# Fitting a helical minibinder to an RHS repeat protein

The starting design is a 65-residue minibinder that lays its second helix across the strands of its target, an RHS repeat domain-containing protein from Desulfocucumis palustris.

Target sequence: DLNNNTITYGYEGDLLTGVTDTAGRTTAITYNQENKISNIKDQRENPTSYTYDSEGNLETVTDPMGYITRYGYDANHNLVEVTSPAGTKYRLSYDAEGHLTGAADGLNNTTEFTWNFQDGLSELTDP

Starting design: SEEIKEAIKELAKALKELNEEMQEIQKEIENAPSEAERQFFEQLYQIAKAKSPVLLVIIFFLKKQ

Predicted complex (target, then binder):
């Protein structure tokens, strides 16, 4: 009754593992052995899964339908490659300040991004 | 085509919602009442941050259609 009208939180040690809304619906969080989030199951039991590379960077996201997006990084930990669930690879490029300046897909198409000082995307330029 | 224009609108909406989510997560990190909640929100922030370039790239390539 009264407990059903409050948001409650579940823990395992120092890790948040659940949030239950006032209707009793729970979001569940699961962690891997490095204490990084490996799965979040929403209140309708739809899971999203996450994996990480050996350096701790996010490597894959698997949506509830099983579609996988893959992420690749350079030696400086910049995201430089994304593989869509359909297998399309996008290569990302950055300027010296770390701003995204361009992308290329595997179909010989490229797109360039113009970045302003205030971190806003200001222009899309086709090759 | 009209299907591509609708897909772009949906992706732009998703990107806007993702950016708003990132801002809310940052506030949750700053105001977290415990280390457990702070670490959870920090990890959510990193996950959302990785997703943002993906949506932007997809939107731009769809616009080239």
């Amino acid at each position: 009754d009264l407990n059903n009208n409050t948001i409650t939180y579940g823990y395992e040690g120092d890790l948040l593992t659940g949030v239950t809304d006032t209707a009793g619906r729970t979001t569940a969080i699961t962690y891997n052995q490095e204490n990084k989030i490996s799965n979040i199951k929403d209140q309708r039991e739809n899971p999203t899964s996450y994996t990480y590379d050996s350096e701790g960077n996010l490597e894959t996201v698997t949506d509830p339908m099983g579609y996988i997006t893959r992420y690749g990084y350079d030696a400086n930990h910049n995201l430089v490659e994304v593989t869509s669930p359909a297998g399309t690879k996008y290569r990302l490029s950055y300027d010296a300040e770390g701003h995204l300046t361009g992308a290329a897909d595997g179909l010989n198409n490229t797109t360039e991004f113009t970045w302003n000082f205030q971190d806003g995307l200001s222009e899309l330029t086709d090759p | 085509s009209e299907e591509i224009k609708e897909a772009i609108k949906e992706l732009a909406k998703a990107l806007k919602e993702l950016n708003e989510e990132m801002q809310e997560i940052q506030k949750e990190i700053e105001n977290a009442p415990s280390e457990a909640e702070r670490q959870f929100f920090e990890q959510l922030y990193q996950i959302a941050k990785a997703k943002s370039p993906v949506l932007l790239v997809i939107i731009f390539f769809l616009k080239k259609q």

Near the start of that helix, binder Phe40 rests on a hydrophobic patch and Gln43 hydrogen-bonds to the target's backbone. Farther along, mostly nonpolar side chains follow the surface as far as binder Phe61. All structures and binding effects here come from computer modelling, with nothing measured.

## The two ends of the binding helix

Q: Binder Ala36 touches target Tyr11 and Leu15, while Phe61 lies among target Tyr90, Ala103, Ala104, Asp105 and Asn109. What happens with Ala36 to Tyr and Phe61 to Val?

A: This design is expected to be a much weaker binder, and the model cannot place it reliably. Tyrosine may crowd one end while valine leaves the other underfilled.

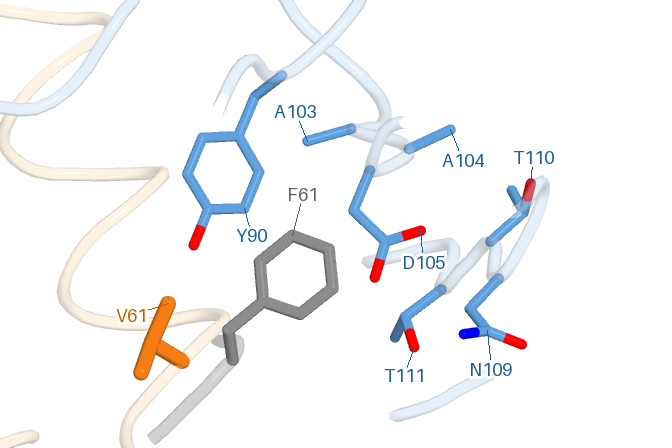
Binder Phe61 to Val near target Tyr90, Ala103 and Asn109, with the old side chain gray, the new one orange and target residues blue. Here and below, any dashes link polar atoms that lie close in one sampled model; only those that persist from model to model count as bonds in the text.

Q: What about Asn19 to Leu and Glu37 to Ile? Binder Asn19, in the first helix, has no lasting target contact, and Glu37 hydrogen-bonds to target Tyr11.

A: Binding becomes far more likely, by the model, and both substitutions enter the running best. Ile37 trades the hydrogen bond for packing against target Tyr9 and Leu16, while Leu19 finds no regular partner. Elsewhere, binder Phe61 gains target Thr111 and binder Lys64 leaves target Asp126. The patch by Ile37 plausibly suits a hydrocarbon better than a charge, which is costly to strip of water.

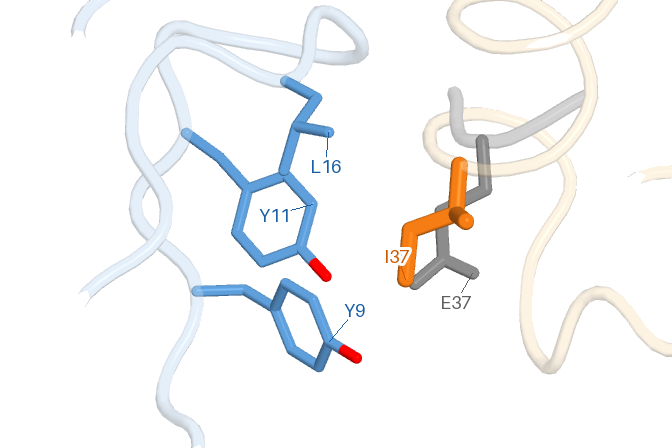
Binder Glu37 to Ile beside target Tyr9, Tyr11 and Leu16.

Q: Binder Gln43 hydrogen-bonds to the backbone of target Asn35 and Ile37, and binder Lys64 to that of target Thr110. How do Gln43 to Lys and Lys64 to Pro fare?

A: The model finds the design far less likely to bind and gives it no dependable position. Lysine cannot both donate and accept hydrogen bonds as glutamine's amide does, and proline's side chain can do neither, so both backbone links may suffer.

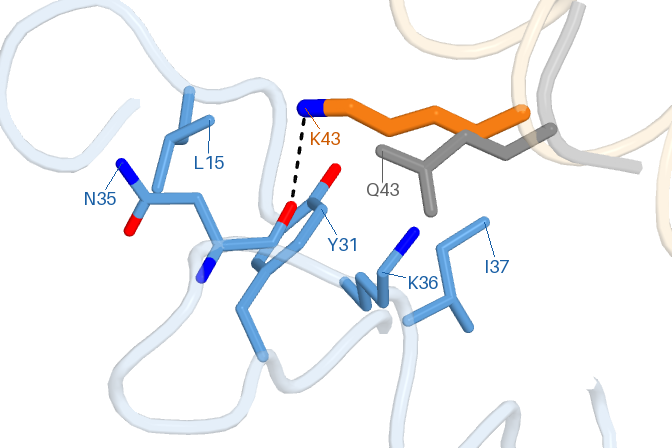
Binder Gln43 to Lys beside target Asn35, Lys36 and Ile37.

Q: What follows from Lys49 to Arg and Phe61 to Tyr? Binder Lys49 has no regular partner, while Phe61 fills its site between target Tyr90 and Thr111.

A: A weaker binder is expected. Arg49 also goes unpartnered, and Tyr61 keeps only target Asp105. The added hydroxyl may prevent the ring from seating.

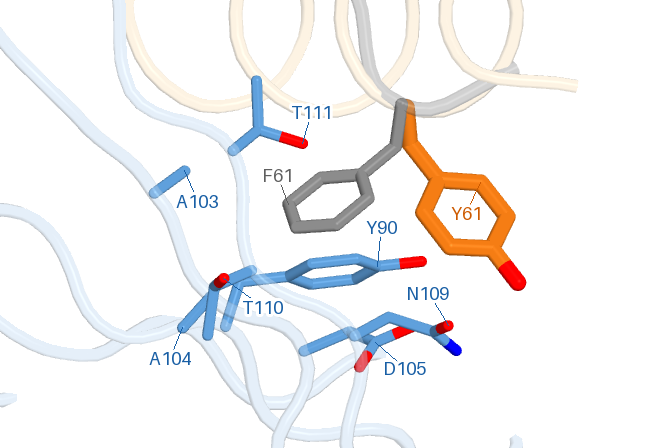
Binder Phe61 to Tyr among target Tyr90, Asp105 and Thr111.

## Along the helix and across the strands

Q: Beyond binder Gln43 and its backbone bonds, Ile47 meets target Tyr50 and Leu56 meets target Trp115. What do Gln43 to Glu, Ile47 to Glu and Leu56 to Lys do?

A: They make binding much less likely, by the model, with no clear placement. Glutamate lacks glutamine's hydrogen-bond donor, and the other substitutions put charges where hydrocarbon met aromatic rings. Any of these could be responsible.

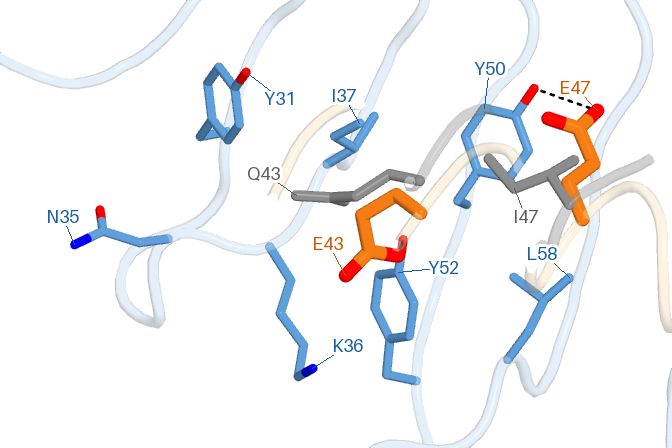
Binder Gln43 to Glu and Ile47 to Glu near target Asn35, Ile37 and Tyr50.

Q: Binder Lys51 grazes target Tyr71, and Lys64 bonds to the backbone of target Thr110. How about Lys51 to Gln and Lys64 to Met?

A: The result is expected to be a weaker binder than the running best. Gln51 only brushes target Val61 and Tyr71, while Met64 leans on target Asn109. That packing may not repay the lost hydrogen bond.

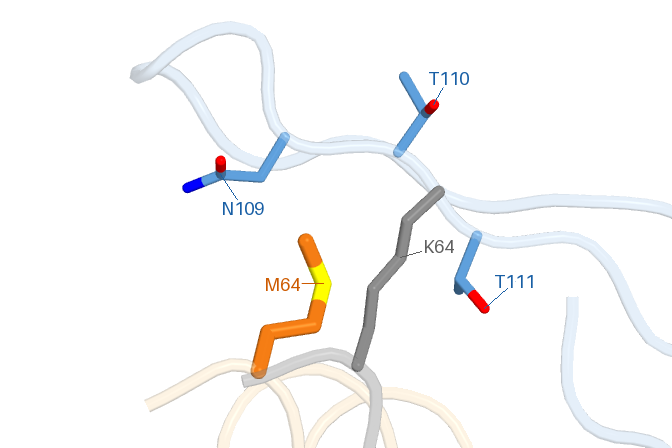
Binder Lys64 to Met beside target Asn109, Thr110 and Thr111.

Q: What comes of Leu19 to Ala, Gln43 to Met and Phe60 to Tyr? Binder Leu19 lacks a stable contact, Gln43 makes its backbone bonds, and Phe60 rests on target Thr111 and Phe113.

A: By the model, this design is much less likely to bind, and its position is uncertain. Methionine cannot reproduce the amide's hydrogen bonds, a plausible cause, though the other substitutions may contribute.

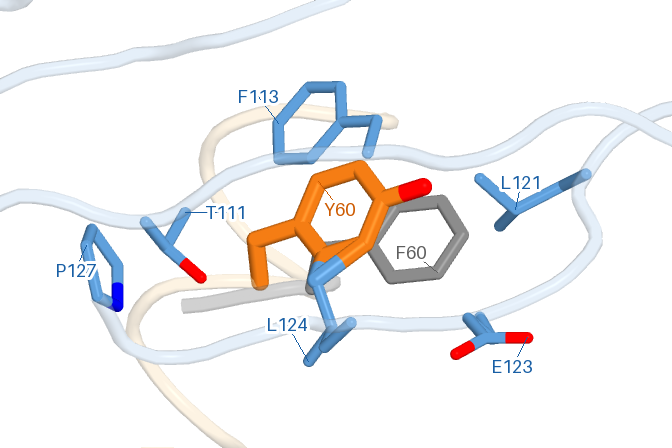
Binder Phe60 to Tyr near target Thr111, Phe113 and Leu124.

Q: With binder Ala36 against target Tyr11 and Phe61 in its site around target Ala103, what is the effect of Ala36 to Lys and Phe61 to Asp?

A: A far weaker binder is predicted. Lys36 keeps target Tyr11, reaches Asp14 and bonds to the backbone of Gly13, while binder Lys63 forms a salt bridge with target Asp126. Asp61, however, retains only target Tyr90. Losing the ring's broad packing probably outweighs the polar gains.

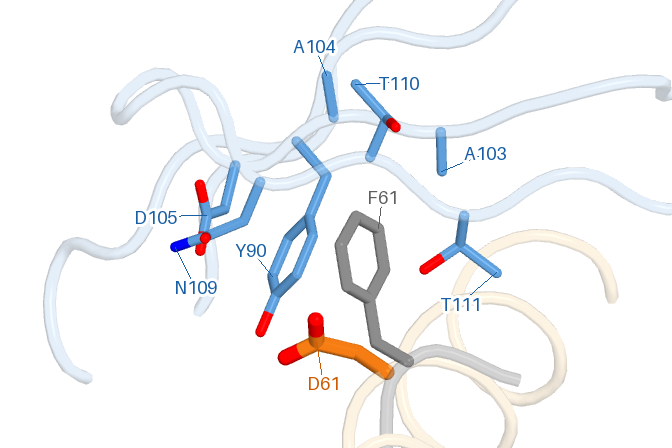
Binder Phe61 to Asp among target Tyr90, Ala103 and Asp105.

Q: Binder Gln23 has no consistent contact, and Ala50 skims target Leu58, Tyr71, Tyr73 and Leu79. Where do Gln23 to Lys and Ala50 to Pro lead?

A: The design is expected to be a stronger binder and becomes the running best. Lys23 remains unpartnered, while Pro50 settles against target Tyr71. Binder Val54 loses that tyrosine, and binder Pro53 loses target Leu79. Proline often disrupts helices, but here its ring may fit the aromatic surface well.

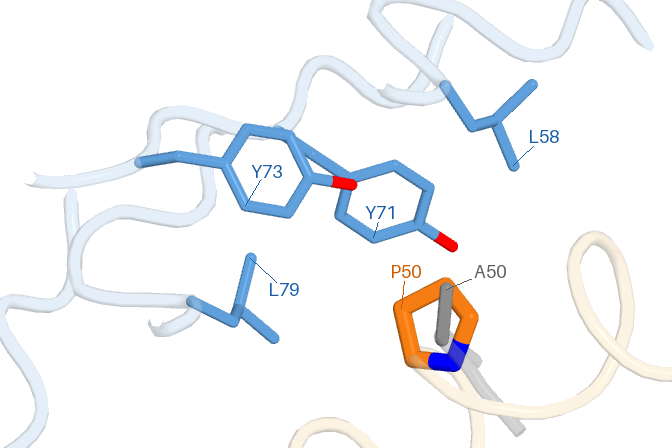
Binder Ala50 to Pro near target Leu58, Tyr71, Tyr73 and Leu79.

## The edge near target Tyr11 and the patch around Phe113

Q: What about Ser34 to Pro, Ala36 to Glu and Val57 to Ile? Binder Ser34, in the loop, grazes target Tyr11, Ala36 rests on it, and Val57 sits against target Tyr90, Leu92 and Ala103.

A: Binding is far less likely, by the model, and no convincing arrangement emerges. Isoleucine may overfill valine's site, or Glu36 may be repelled by target Asp14.

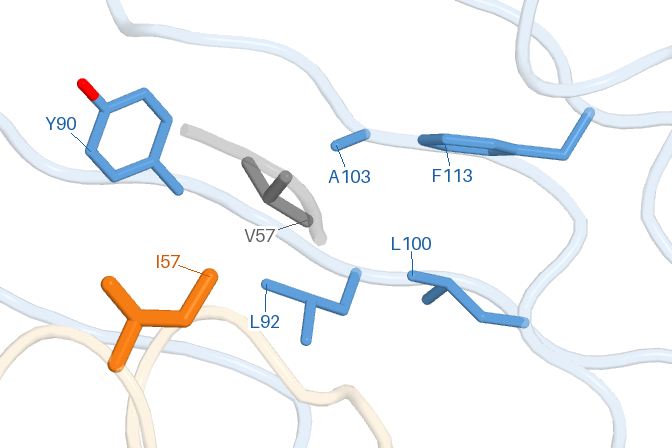
Binder Val57 to Ile, overlaid on the earlier design's pose, near target Tyr90, Leu92 and Ala103.

Q: Binder Ile37 touches target Tyr9 and Leu16, Gln43 holds the target's backbone, and Phe60 meets target Phe113 and Leu124. How do Ile37 to Arg, Gln43 to Ser and Phe60 to Ala fare?

A: Together they are expected to give a much weaker binder. Arg37 loses its packing, Ser43 bonds only to target Ile37, and Ala60 keeps only target Phe113. The binder shifts, picking up contacts mid-helix while its Ala36 leaves target Tyr11 and its Phe40 leaves target Ile29. The start of the helix seems to have loosened.

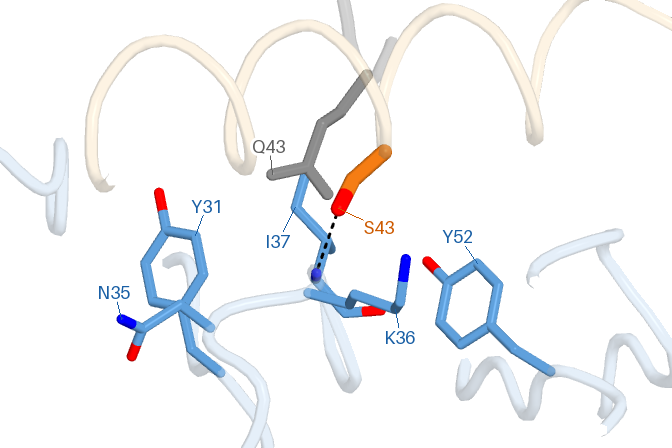
Binder Gln43 to Ser beside target Asn35, Lys36 and Ile37.

Q: What do Ala36 to Leu and Lys63 to Asn do, given that binder Ala36 touches target Tyr11 and Lys63 has no regular partner?

A: The model rates this design less likely to bind. Leu36 contacts target Tyr11 and Asp14, Asn63 stays free, and binder Ile37 loses target Leu16. Extra bulk at position 36 may nudge the helix out of place.

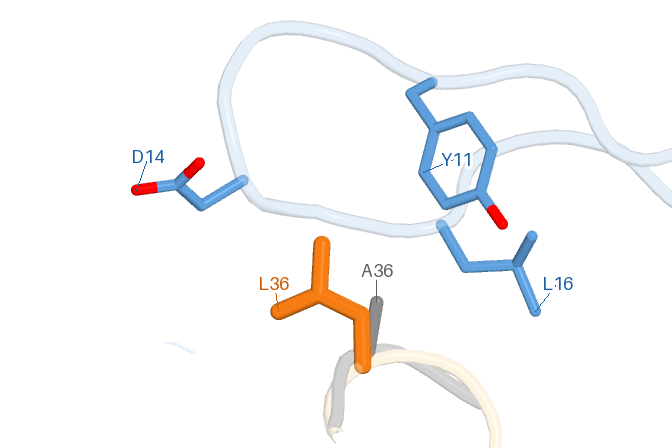
Binder Ala36 to Leu near target Tyr11, Asp14 and Leu16.

Q: Binder Val54 touches target Val82, Leu56 touches target Leu124, and Phe60 spans target Phe113 and Leu124. What happens with Val54 to Thr, Leu56 to Ile and Phe60 to Glu?

A: A stronger binder is expected, and all three substitutions join the running best. Thr54 keeps target Val82, Glu60 keeps target Phe113, and Ile56 nestles against target Leu100, Phe113 and Trp115. Binder Pro53 regains target Leu79, though binder Ile37 loses target Leu16. Ile56's hydrophobic fit is a plausible explanation, but its effect is not isolated.

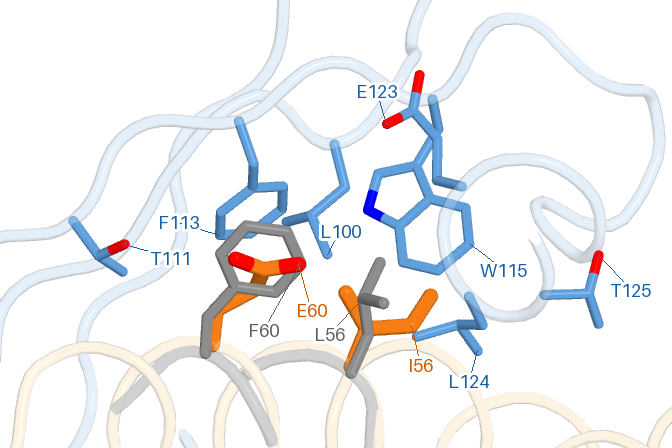
Binder Phe60 to Glu and Leu56 to Ile near target Leu100, Phe113, Trp115 and Leu124.

Q: How about Ser34 to Phe and Ile56 to Val? Binder Ser34 brushes target Tyr11, and Ile56 lies against target Leu100, Phe113 and Trp115.

A: This pair leaves the design far less likely to bind, by the model, with no trustworthy placement. Valine may be too short for the hydrophobic cluster, or phenylalanine may disturb the loop.

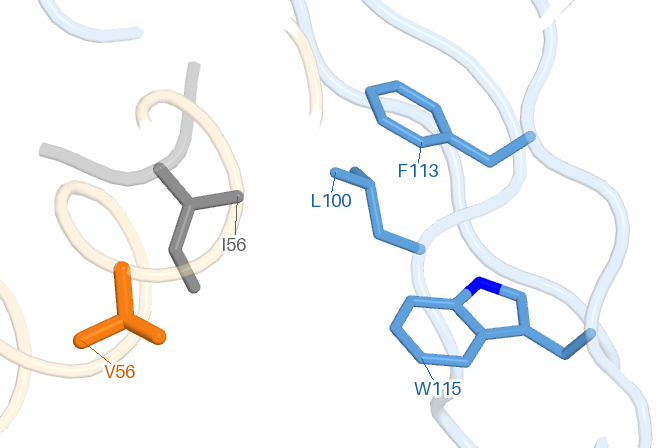
Binder Ile56 to Val beside target Leu100, Phe113 and Trp115.

## The surfaces around target Leu16 and Tyr90

Q: Binder Ile37 rests on target Tyr9, and Phe40 covers target Leu16, Ile29 and Ile37. What follows from Ile37 to Lys and Phe40 to Lys?

A: The prediction is a much weaker binder whose position cannot be pinned down. Charged lysines are probably poor partners for this greasy surface.

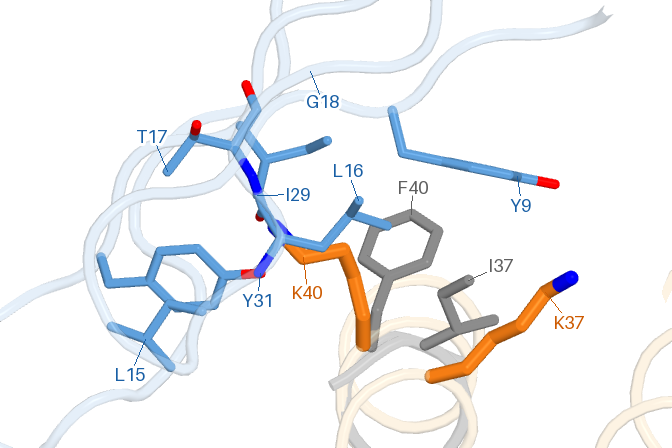
Binder Phe40 to Lys and Ile37 to Lys, overlaid on the earlier design's pose, near target Tyr9, Leu16 and Ile29.

Q: What about Leu19 to Lys and Phe61 to Leu? Binder Leu19 just reaches target Leu121, and Phe61 still occupies the site between target Tyr90 and Thr111.

A: The design is about as likely to bind, by the model, so the running best stays. Lys19 has no lasting contact, and binder Ile56 loses target Leu100. Leu61 keeps target Tyr90, Ala104, Asn109, Thr110 and Thr111, suggesting that nonpolar bulk and reach matter more here than aromaticity.

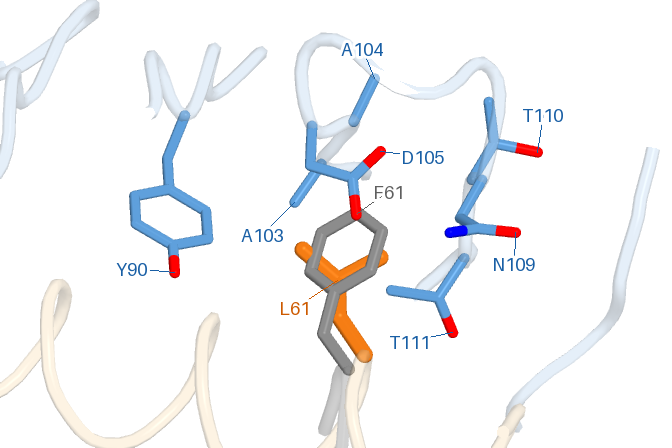
Binder Phe61 to Leu among target Tyr90, Ala104, Asn109 and Thr111.

Q: Binder Lys16 touches target Leu121, Thr54 touches target Val82, and Val57 meets target Tyr90, Leu92 and Ala103. What comes of Lys16 to Leu, Thr54 to Ile and Val57 to Arg?

A: This is expected to be a far weaker binder. Leu16 loses its contact, Ile54 keeps target Val82, and Arg57 only skims the surface. The binder moves, and although its Ile37 regains target Leu16, its Phe61 comes away from target Tyr90, Ala103 and Ala104. A long, charged arginine probably cannot fit valine's site and displaces the neighbouring ring.

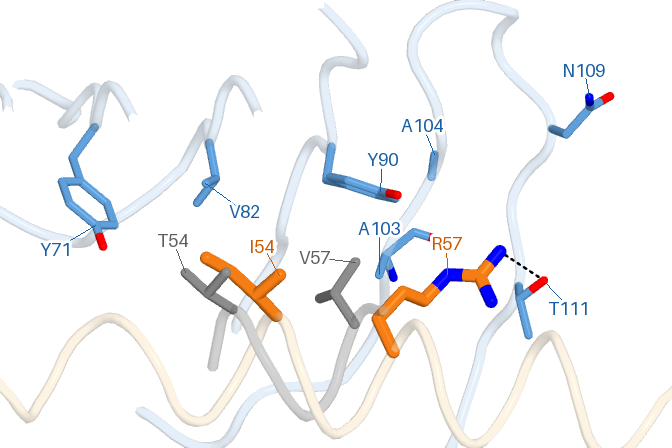
Binder Val57 to Arg and Thr54 to Ile near target Val82, Tyr90 and Ala103.

## The whole interface

The best design overall is: SEEIKEAIKELAKALKELLEEMKEIQKEIENAPSEAIRQFFEQLYQIAKPKSPTLIVIIEFLKKQ

It carries Asn19 to Leu, Gln23 to Lys, Glu37 to Ile, Ala50 to Pro, Val54 to Thr, Leu56 to Ile and Phe60 to Glu. Its interface is modelled with confidence, and it is expected to be a much stronger binder than the start.

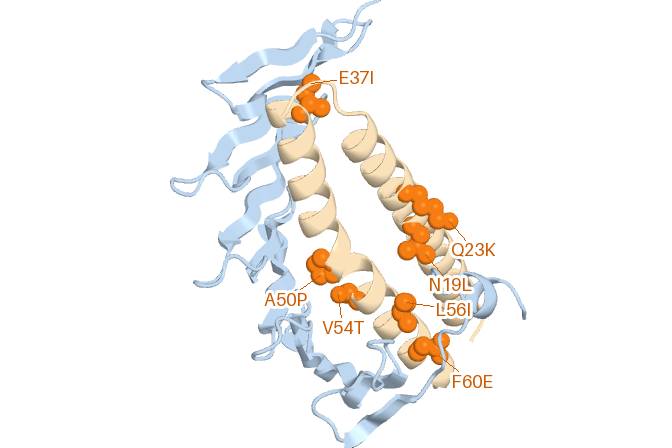
The final complex, with the target pale blue, the binder pale orange and side chains that differ from the start as orange spheres.

Because substitutions always come in groups, the preferences of single positions are inferences. The predictions favor a helix with a closely fitted, mostly nonpolar face. On the binder, that means Ile37 and Phe40 over the patch around target Tyr9 and Leu16, Ile47 and Pro50 against target Tyr50 and Tyr71, and Ile56 by target Phe113 and Trp115. Beside target Tyr90, they favor a compact Val57 and phenylalanine or leucine at binder position 61.

They also favor keeping binder Ala36 small and preserving Gln43's amide for the target's backbone, while binder positions 54 and 60 can accept threonine and glutamate. The changes to avoid, by the model, are bulk at position 36, charge at 37, 40, 47, 56 or 57, replacement of Gln43 or Lys64, and a short or polar side chain at 61.